The target is a DUF4440 domain-containing protein from Desulfovibrionaceae.

Target sequence: MIDQDNAGKELRDKIEMYRESIIHADKPELAEQVWDTAPETSFIHPRGHERGWEAIRDNFYTKTMANTFSRRELRLTGEPIIHLYGDAAVAEFDWEFTATRRADNGERHTSGRESQIYVRRPGRGWRLVHVHYSGPAATA

Starting nanobody, numbered sequentially along the chain: EVQLQASGGGLVQAGGSLRLSCAASRSILRYYSAGWYRQAPGKQRELVASITSRGSTKYPDSVKGRFAISRDNAENTVYLQMNSLKPEDTAVYYCNTAYGFFDEFWGQGTQVTVSS

A model of the two together, with the target as the first chain:
Amino acid sequence: MIDQDNAGKELRDKIEMYRESIIHADKPELAEQVWDTAPETSFIHPRGHERGWEAIRDNFYTKTMANTFSRRELRLTGEPIIHLYGDAAVAEFDWEFTATRRADNGERHTSGRESQIYVRRPGRGWRLVHVHYSGPAATA
Amino acid sequence: EVQLQASGGGLVQAGGSLRLSCAASRSILRYYSAGWYRQAPGKQRELVASITSRGSTKYPDSVKGRFAISRDNAENTVYLQMNSLKPEDTAVYYCNTAYGFFDEFWGQGTQVTVSS
Repeated sequence: MIDQDNAGKELRDKIEMYRESIIHADKPELAEQVWDTAPETSFIHPRGHERGWEAIRDNFYTKTMANTFSRRELRLTGEPIIHLYGDAAVAEFDWEFTATRRADNGERHTSGRESQIYVRRPGRGWRLVHVHYSGPAATA
Repeated sequence: EVQLQASGGGLVQAGGSLRLSCAASRSILRYYSAGWYRQAPGKQRELVASITSRGSTKYPDSVKGRFAISRDNAENTVYLQMNSLKPEDTAVYYCNTAYGFFDEFWGQGTQVTVSS
């Protein structure tokens, strides 16, 4: 039986590593410690669907984060909500993204909301297998 | 797909004012941040104003106090009010919107020329 307090702490640590992987996207090895580096791993976002770790590495980390931006910050705007389902977990949180564009030194400041799915691997701990994000909720 | 249409450029004497408009083809500005950028010949494009989806604004020192960005979500339009214009403000002005990590949409440029 998984200790729920311990699993919750481990998952919050993984979410922090996810943040660090974006901040330090110039070092893709950090992302490999967070994500399950399998062909089934996926990332859905408003422009499309990255299928498999290699697409996530190439299109999100390299092309977008490292090559577009010289500085990146990701801030959670509230406590993550985490639900455990045995060896799977869902994490939900809102965020703000601030970055500096290499092309013109302009700043990007956007917000969004995200769901993440983690799977616990024997001997490896929790690994991120899916992310889906959208923009902030519409105001009335 | 979002289309942006920038307008309002032209020729103005130093000390004058212009108001640029950036109309989006879809009702999306309540979700997107927006910005105005300029590029003079031989220079890199530079930010002159930005506004988040929640309304927070930023300006570089070169235009602070003279330029003001605003948004009208009902009209799906972003504005740049430019006051106390200087010849150094002469450039092509571009608007953009941004969403999340990936999405960025740019308008066609509008020429602003400030005569001395």

All structures and binding effects described here are computed estimates, and none has been tested experimentally.

Following Y99R and F102P, both in the binder's CDR3, the complex is predicted to be far less stable than with the starting design, which remains the running best. Originally, Tyr99 rests against the target's Pro46 and Gly135 and hydrogen-bonds to the Gly135 backbone, while Phe102 lies against the target's His45, Phe60, Thr64 and Tyr133. The variant has no reliable pose. Losing these aromatic rings may be responsible, but the swaps cannot be judged separately.

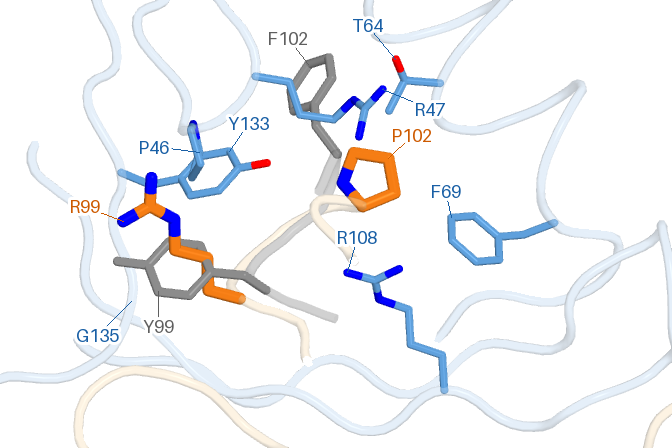
Y99R and F102P near the target's Pro46, Thr64 and Tyr133, with old side chains gray, new ones orange and target residues blue. Here and below, any dashes link polar atoms that lie close in one sampled model; the text counts only contacts that most of the models share.

Think of E104K, also in CDR3, as a large predicted downgrade to binding. The binder's Glu104 forms salt bridges with the target's Arg101 and Arg108. Lysine presumably turns that attraction into repulsion, and no convincing complex emerges.

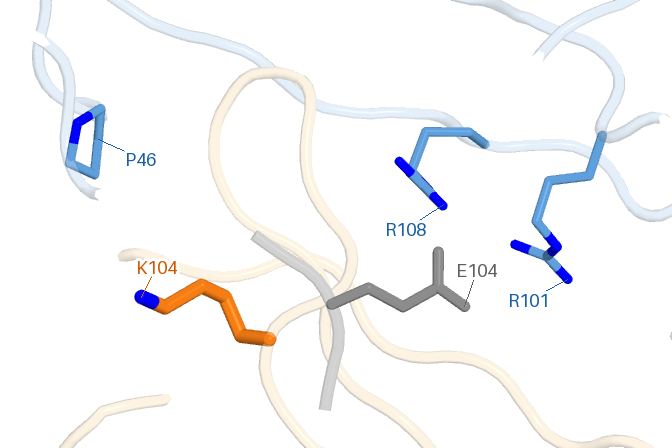
E104K beside the target's Pro46, Arg101 and Arg108.

The binder with Y99R, F101W and F102S is a far weaker predicted hit than the running best. Its original Phe101 occupies a hydrophobic pocket lined by the target's Phe60, Met65, Leu74, Trp95, Phe97 and Tyr133. Tryptophan might crowd this space, while arginine and serine remove the flanking rings. Without a dependable pose, the cause stays uncertain.

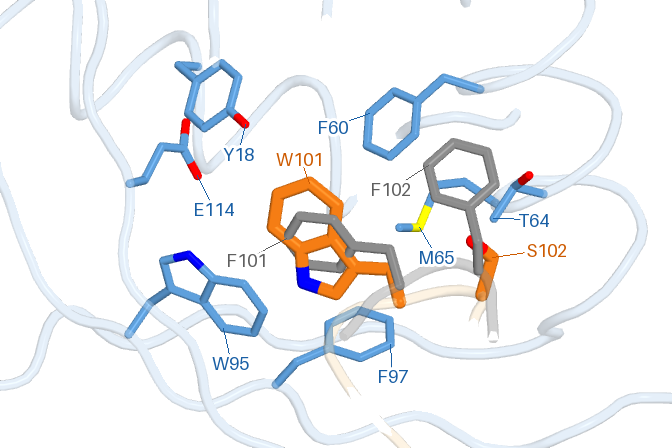
F101W and F102S among the target's Phe60, Thr64, Met65, Trp95 and Phe97.

Our model suggests that S53Y, in CDR2, together with F101Y enhances recognition of the target. Ser53 only grazes the target's Ser111 and Pro136, whereas tyrosine settles against both. Tyr101 keeps the pocket contacts of phenylalanine, adds the target's Phe43, and hydrogen-bonds to its Trp95 and Glu114. The pocket thus appears to offer polar partners for a hydroxyl, although either swap could supply the gain. Both enter the running best.

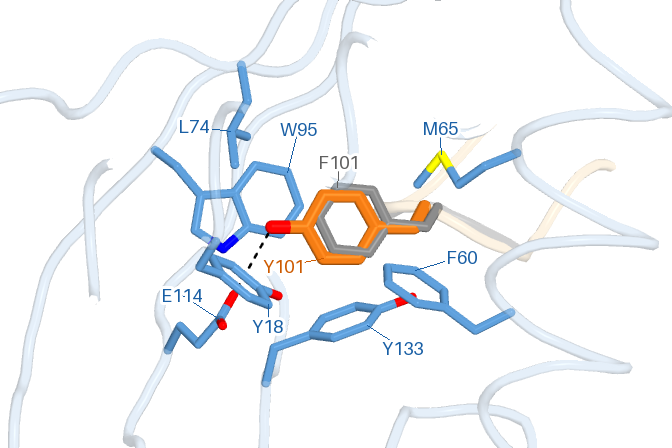
F101Y among the target's Phe60, Leu74, Trp95, Glu114 and Tyr133.

Under the E104W variant, interaction with the target is expected to be strongly disfavored. Tryptophan cannot reproduce the salt bridges from Glu104 to the target's Arg101 and Arg108, and the pose becomes uncertain. Since a neutral residue fares badly as well as a positive one, the negative charge itself probably matters.

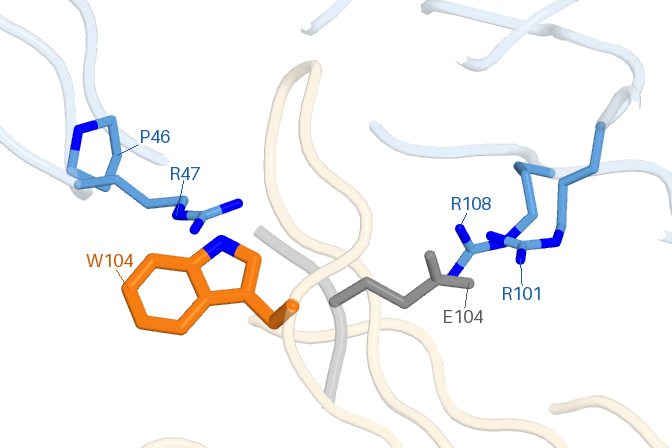
E104W near the target's Arg47, Arg101 and Arg108.

If the binder takes on S33H, in CDR1, its predicted engagement with the target is roughly preserved. Ser33 hydrogen-bonds to the backbone of the target's His109. Histidine bonds to the Glu107 backbone instead and leans on both target residues, while the binder's Arg45 gains a salt bridge to the target's Asp104. The exchange appears about even, and the running best keeps serine.

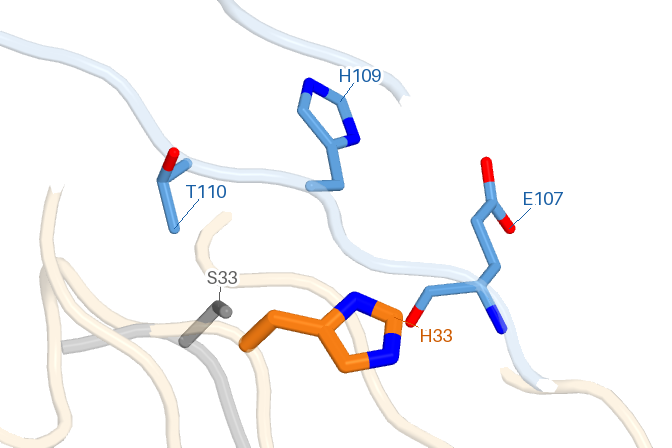
S33H beside the target's Glu107, His109 and Thr110.

Following Y99G, D103E and F105W, all in CDR3, the modeled complex is more stable. Gly99 gives up the tyrosine's contacts but makes a backbone hydrogen bond to the target's Arg108. Asp103 has a salt bridge to the target's Arg47; the longer Glu103 instead lies along Pro46, Arg47 and Tyr133, hydrogen-bonds to Tyr133, and makes a backbone hydrogen bond to Arg108. Trp105 rests on Arg47 as phenylalanine does. The loop may be better seated, though no single swap can take the credit. All three are carried forward.

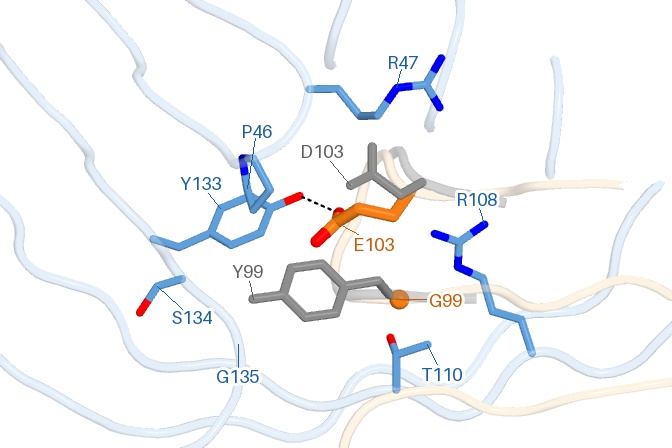
Y99G and D103E near the target's Pro46, Arg47, Arg108 and Tyr133.

Think of A98E, in CDR3, as a predicted upgrade to binding. Ala98 simply touches the target's Arg108. Glutamate keeps that contact and forms a salt bridge with the target's Arg101, which the binder's Glu104 relinquishes. Another acid plausibly suits this arginine-rich patch, and Glu98 joins the running best.

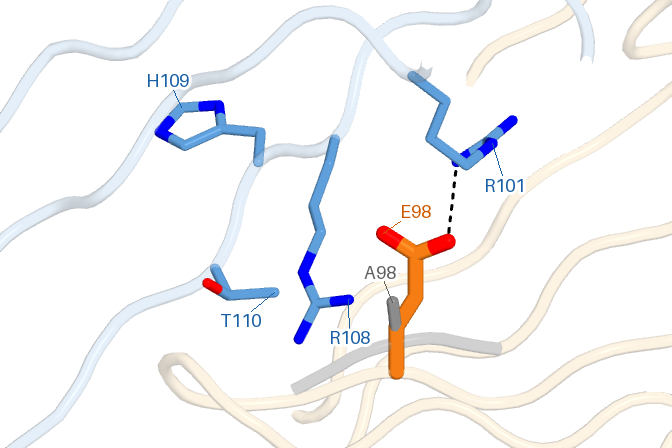
A98E beside the target's Arg101 and Arg108.

The binder with E98A, G100F and E103D is a much weaker hit in the prediction and lacks a credible pose. Two swaps restore starting residues, removing the acid that pairs with the target's Arg101 and shortening the one that reaches its Tyr133. The third replaces Gly100, whose backbone hydrogen-bonds to the target's Arg108 and Thr110. A ring may not fit so close an approach, but this variant does not isolate that effect.

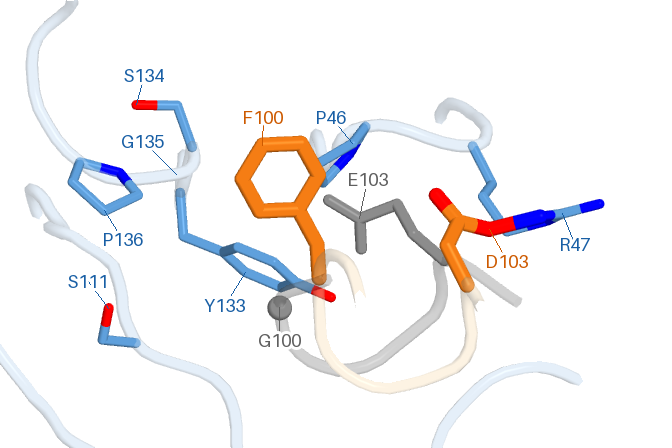
G100F and E103D near the target's Pro46, Arg47, Tyr133 and Gly135.

Our model suggests that E103M severely hinders recognition of the target. Methionine retains contact with the target's Pro46 and Arg47 and the backbone bond to Arg108, but loses Tyr133 and its hydrogen bond. Nearby, the binder's Phe102 parts from the target's Phe43 and Phe60, and Tyr101 trades its hydrogen bond with Trp95 for one with Tyr18. The carboxylate seems to help position the whole loop, so the running best retains it.

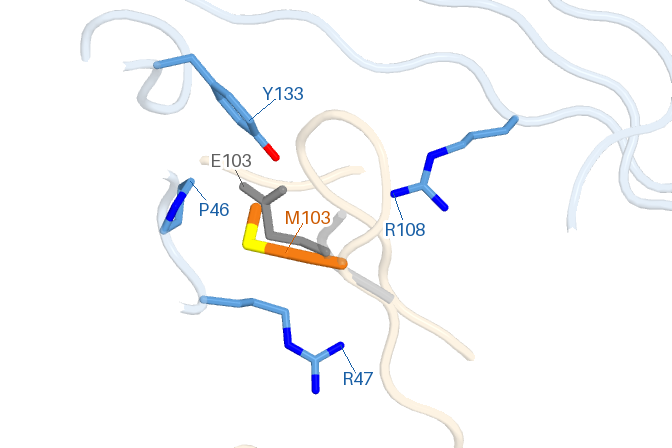
E103M among the target's Pro46, Arg47, Arg108 and Tyr133.

Under the F102M variant, predicted interaction with the target is essentially unaffected. Like phenylalanine, methionine contacts the target's His45, Arg47, Phe60 and Tyr133 and makes backbone hydrogen bonds to Arg47 and Tyr133. It exchanges contact with Phe43 for Thr64. Hydrophobic bulk apparently suffices here without a ring, but Phe102 stays in the running best.

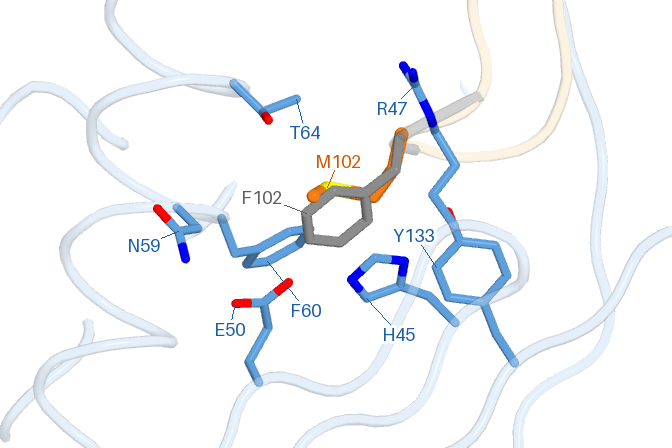
F102M beside the target's His45, Arg47, Phe60, Thr64 and Tyr133.

If the binder takes on Y101K, its engagement with the target is predicted to be greatly impaired. Lysine enters the same pocket, forming a salt bridge with the target's Glu114 and a hydrogen bond with Tyr18. However, it loses the tyrosine's contacts with Phe43 and Met65 and its hydrogen bond to Trp95. The binder's Gly100 also loses its backbone bond to the target's Arg108. The salt bridge probably cannot repay the cost of burying a charge and filling the pocket less completely, and tyrosine is kept.

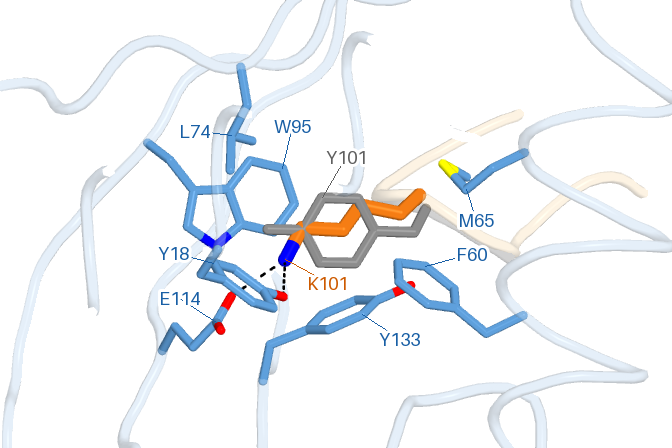
Y101K among the target's Tyr18, Phe60, Met65, Trp95 and Glu114.

Following S33H, now made alongside the accumulated CDR3 swaps, the computed complex is more stable. Here serine only brushes the target's His109, and histidine only brushes His109 and Thr110. The binder's Arg45 gains contact with the target's Asp104 but also nears the like-charged Arg101. These contacts do not clearly explain the gain. His33 enters the running best, and its earlier neutral result suggests that its value depends on context.

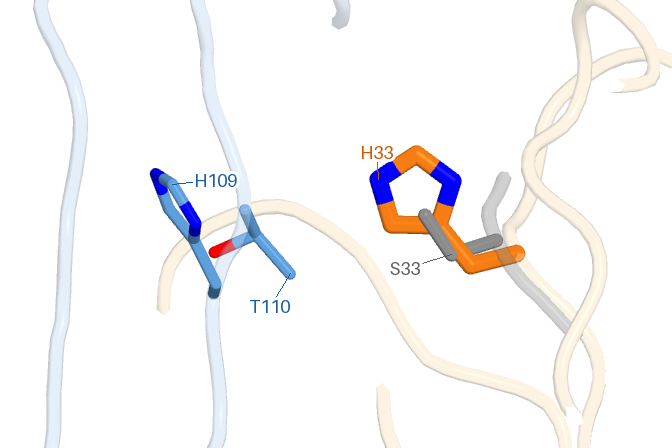
S33H beside the target's His109 and Thr110.

Think of E103M, made with His33 present, as a large downgrade to predicted binding. It again removes the carboxylate that lies by the target's Arg47 and hydrogen-bonds to Tyr133, and this time no trustworthy pose remains. The repeat supports the inference that a side chain of similar length cannot replace the acid.

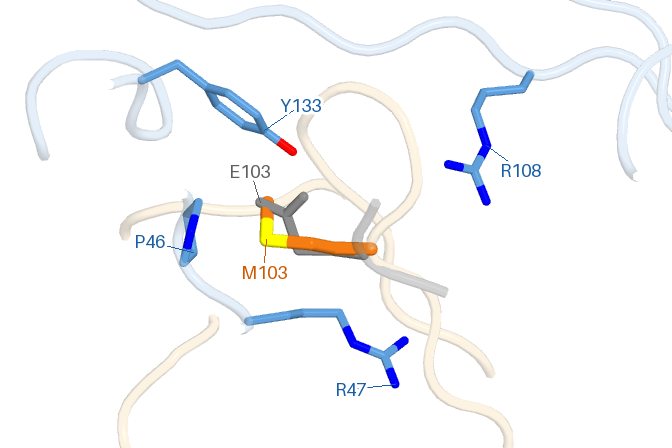
E103M near the target's Pro46, Arg47, Arg108 and Tyr133.

The binder with H33Y, F102P and W105D is predicted to be a far weaker hit than the running best, with no well-defined pose. His33 makes only glancing contact, but Phe102 fills a broad patch of the target and Trp105 lies against its Arg47. Proline also lacks the backbone NH of other residues, which could disturb the hydrogen bonding at position 102. The individual contributions remain unresolved.

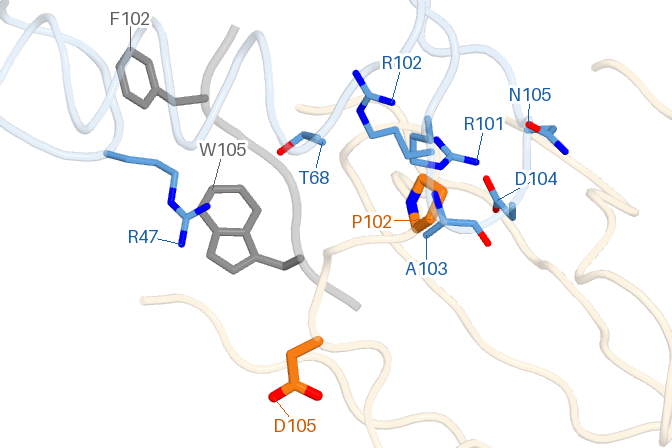
F102P and W105D overlaid on the earlier design's pose, with the target's Arg47, Thr68 and Arg101.

The overall best design carries S33H, S53Y, A98E, Y99G, F101Y, D103E and F105W. Its interface is modeled with confidence, and its predicted binding is far better than that of the starting design.

Final sequence: EVQLQASGGGLVQAGGSLRLSCAASRSILRYYHAGWYRQAPGKQRELVASITYRGSTKYPDSVKGRFAISRDNAENTVYLQMNSLKPEDTAVYYCNTEGGYFEEWWGQGTQVTVSS

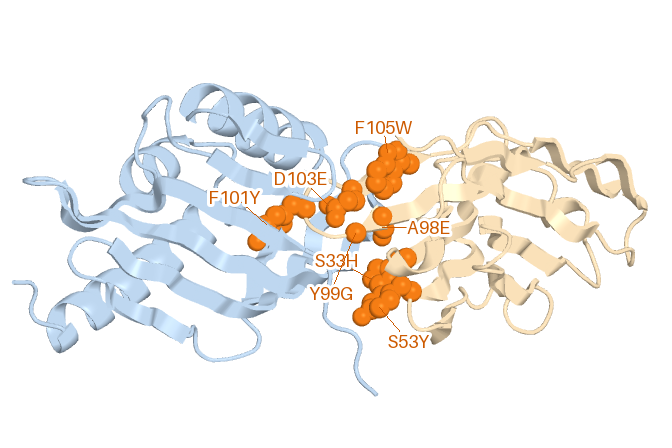
The final complex, with the target pale blue, the binder pale orange and side chains that differ from the start as orange spheres.

The predictions favor a binder whose CDR3 combines a hydrophobic center with acidic flanks. Position 101 calls for an aromatic ring, with tyrosine able to reach the target's Trp95 and Glu114, while position 102 accepts phenylalanine or methionine. Glutamates at 98, 103 and 104 suit the target's Arg101, Tyr133 and Arg108, respectively. Glycines at 99 and 100 accompany close backbone pairing with the target. Tyr53 and Trp105 add peripheral contact, though neither is tested alone, and His33 helps only in the later context. The predictions argue against lysine in the pocket and against losing the acid at 103 or 104. Arginine at 99, phenylalanine at 100 and proline or serine at 102 also warrant caution, although they appear only in combination with other swaps.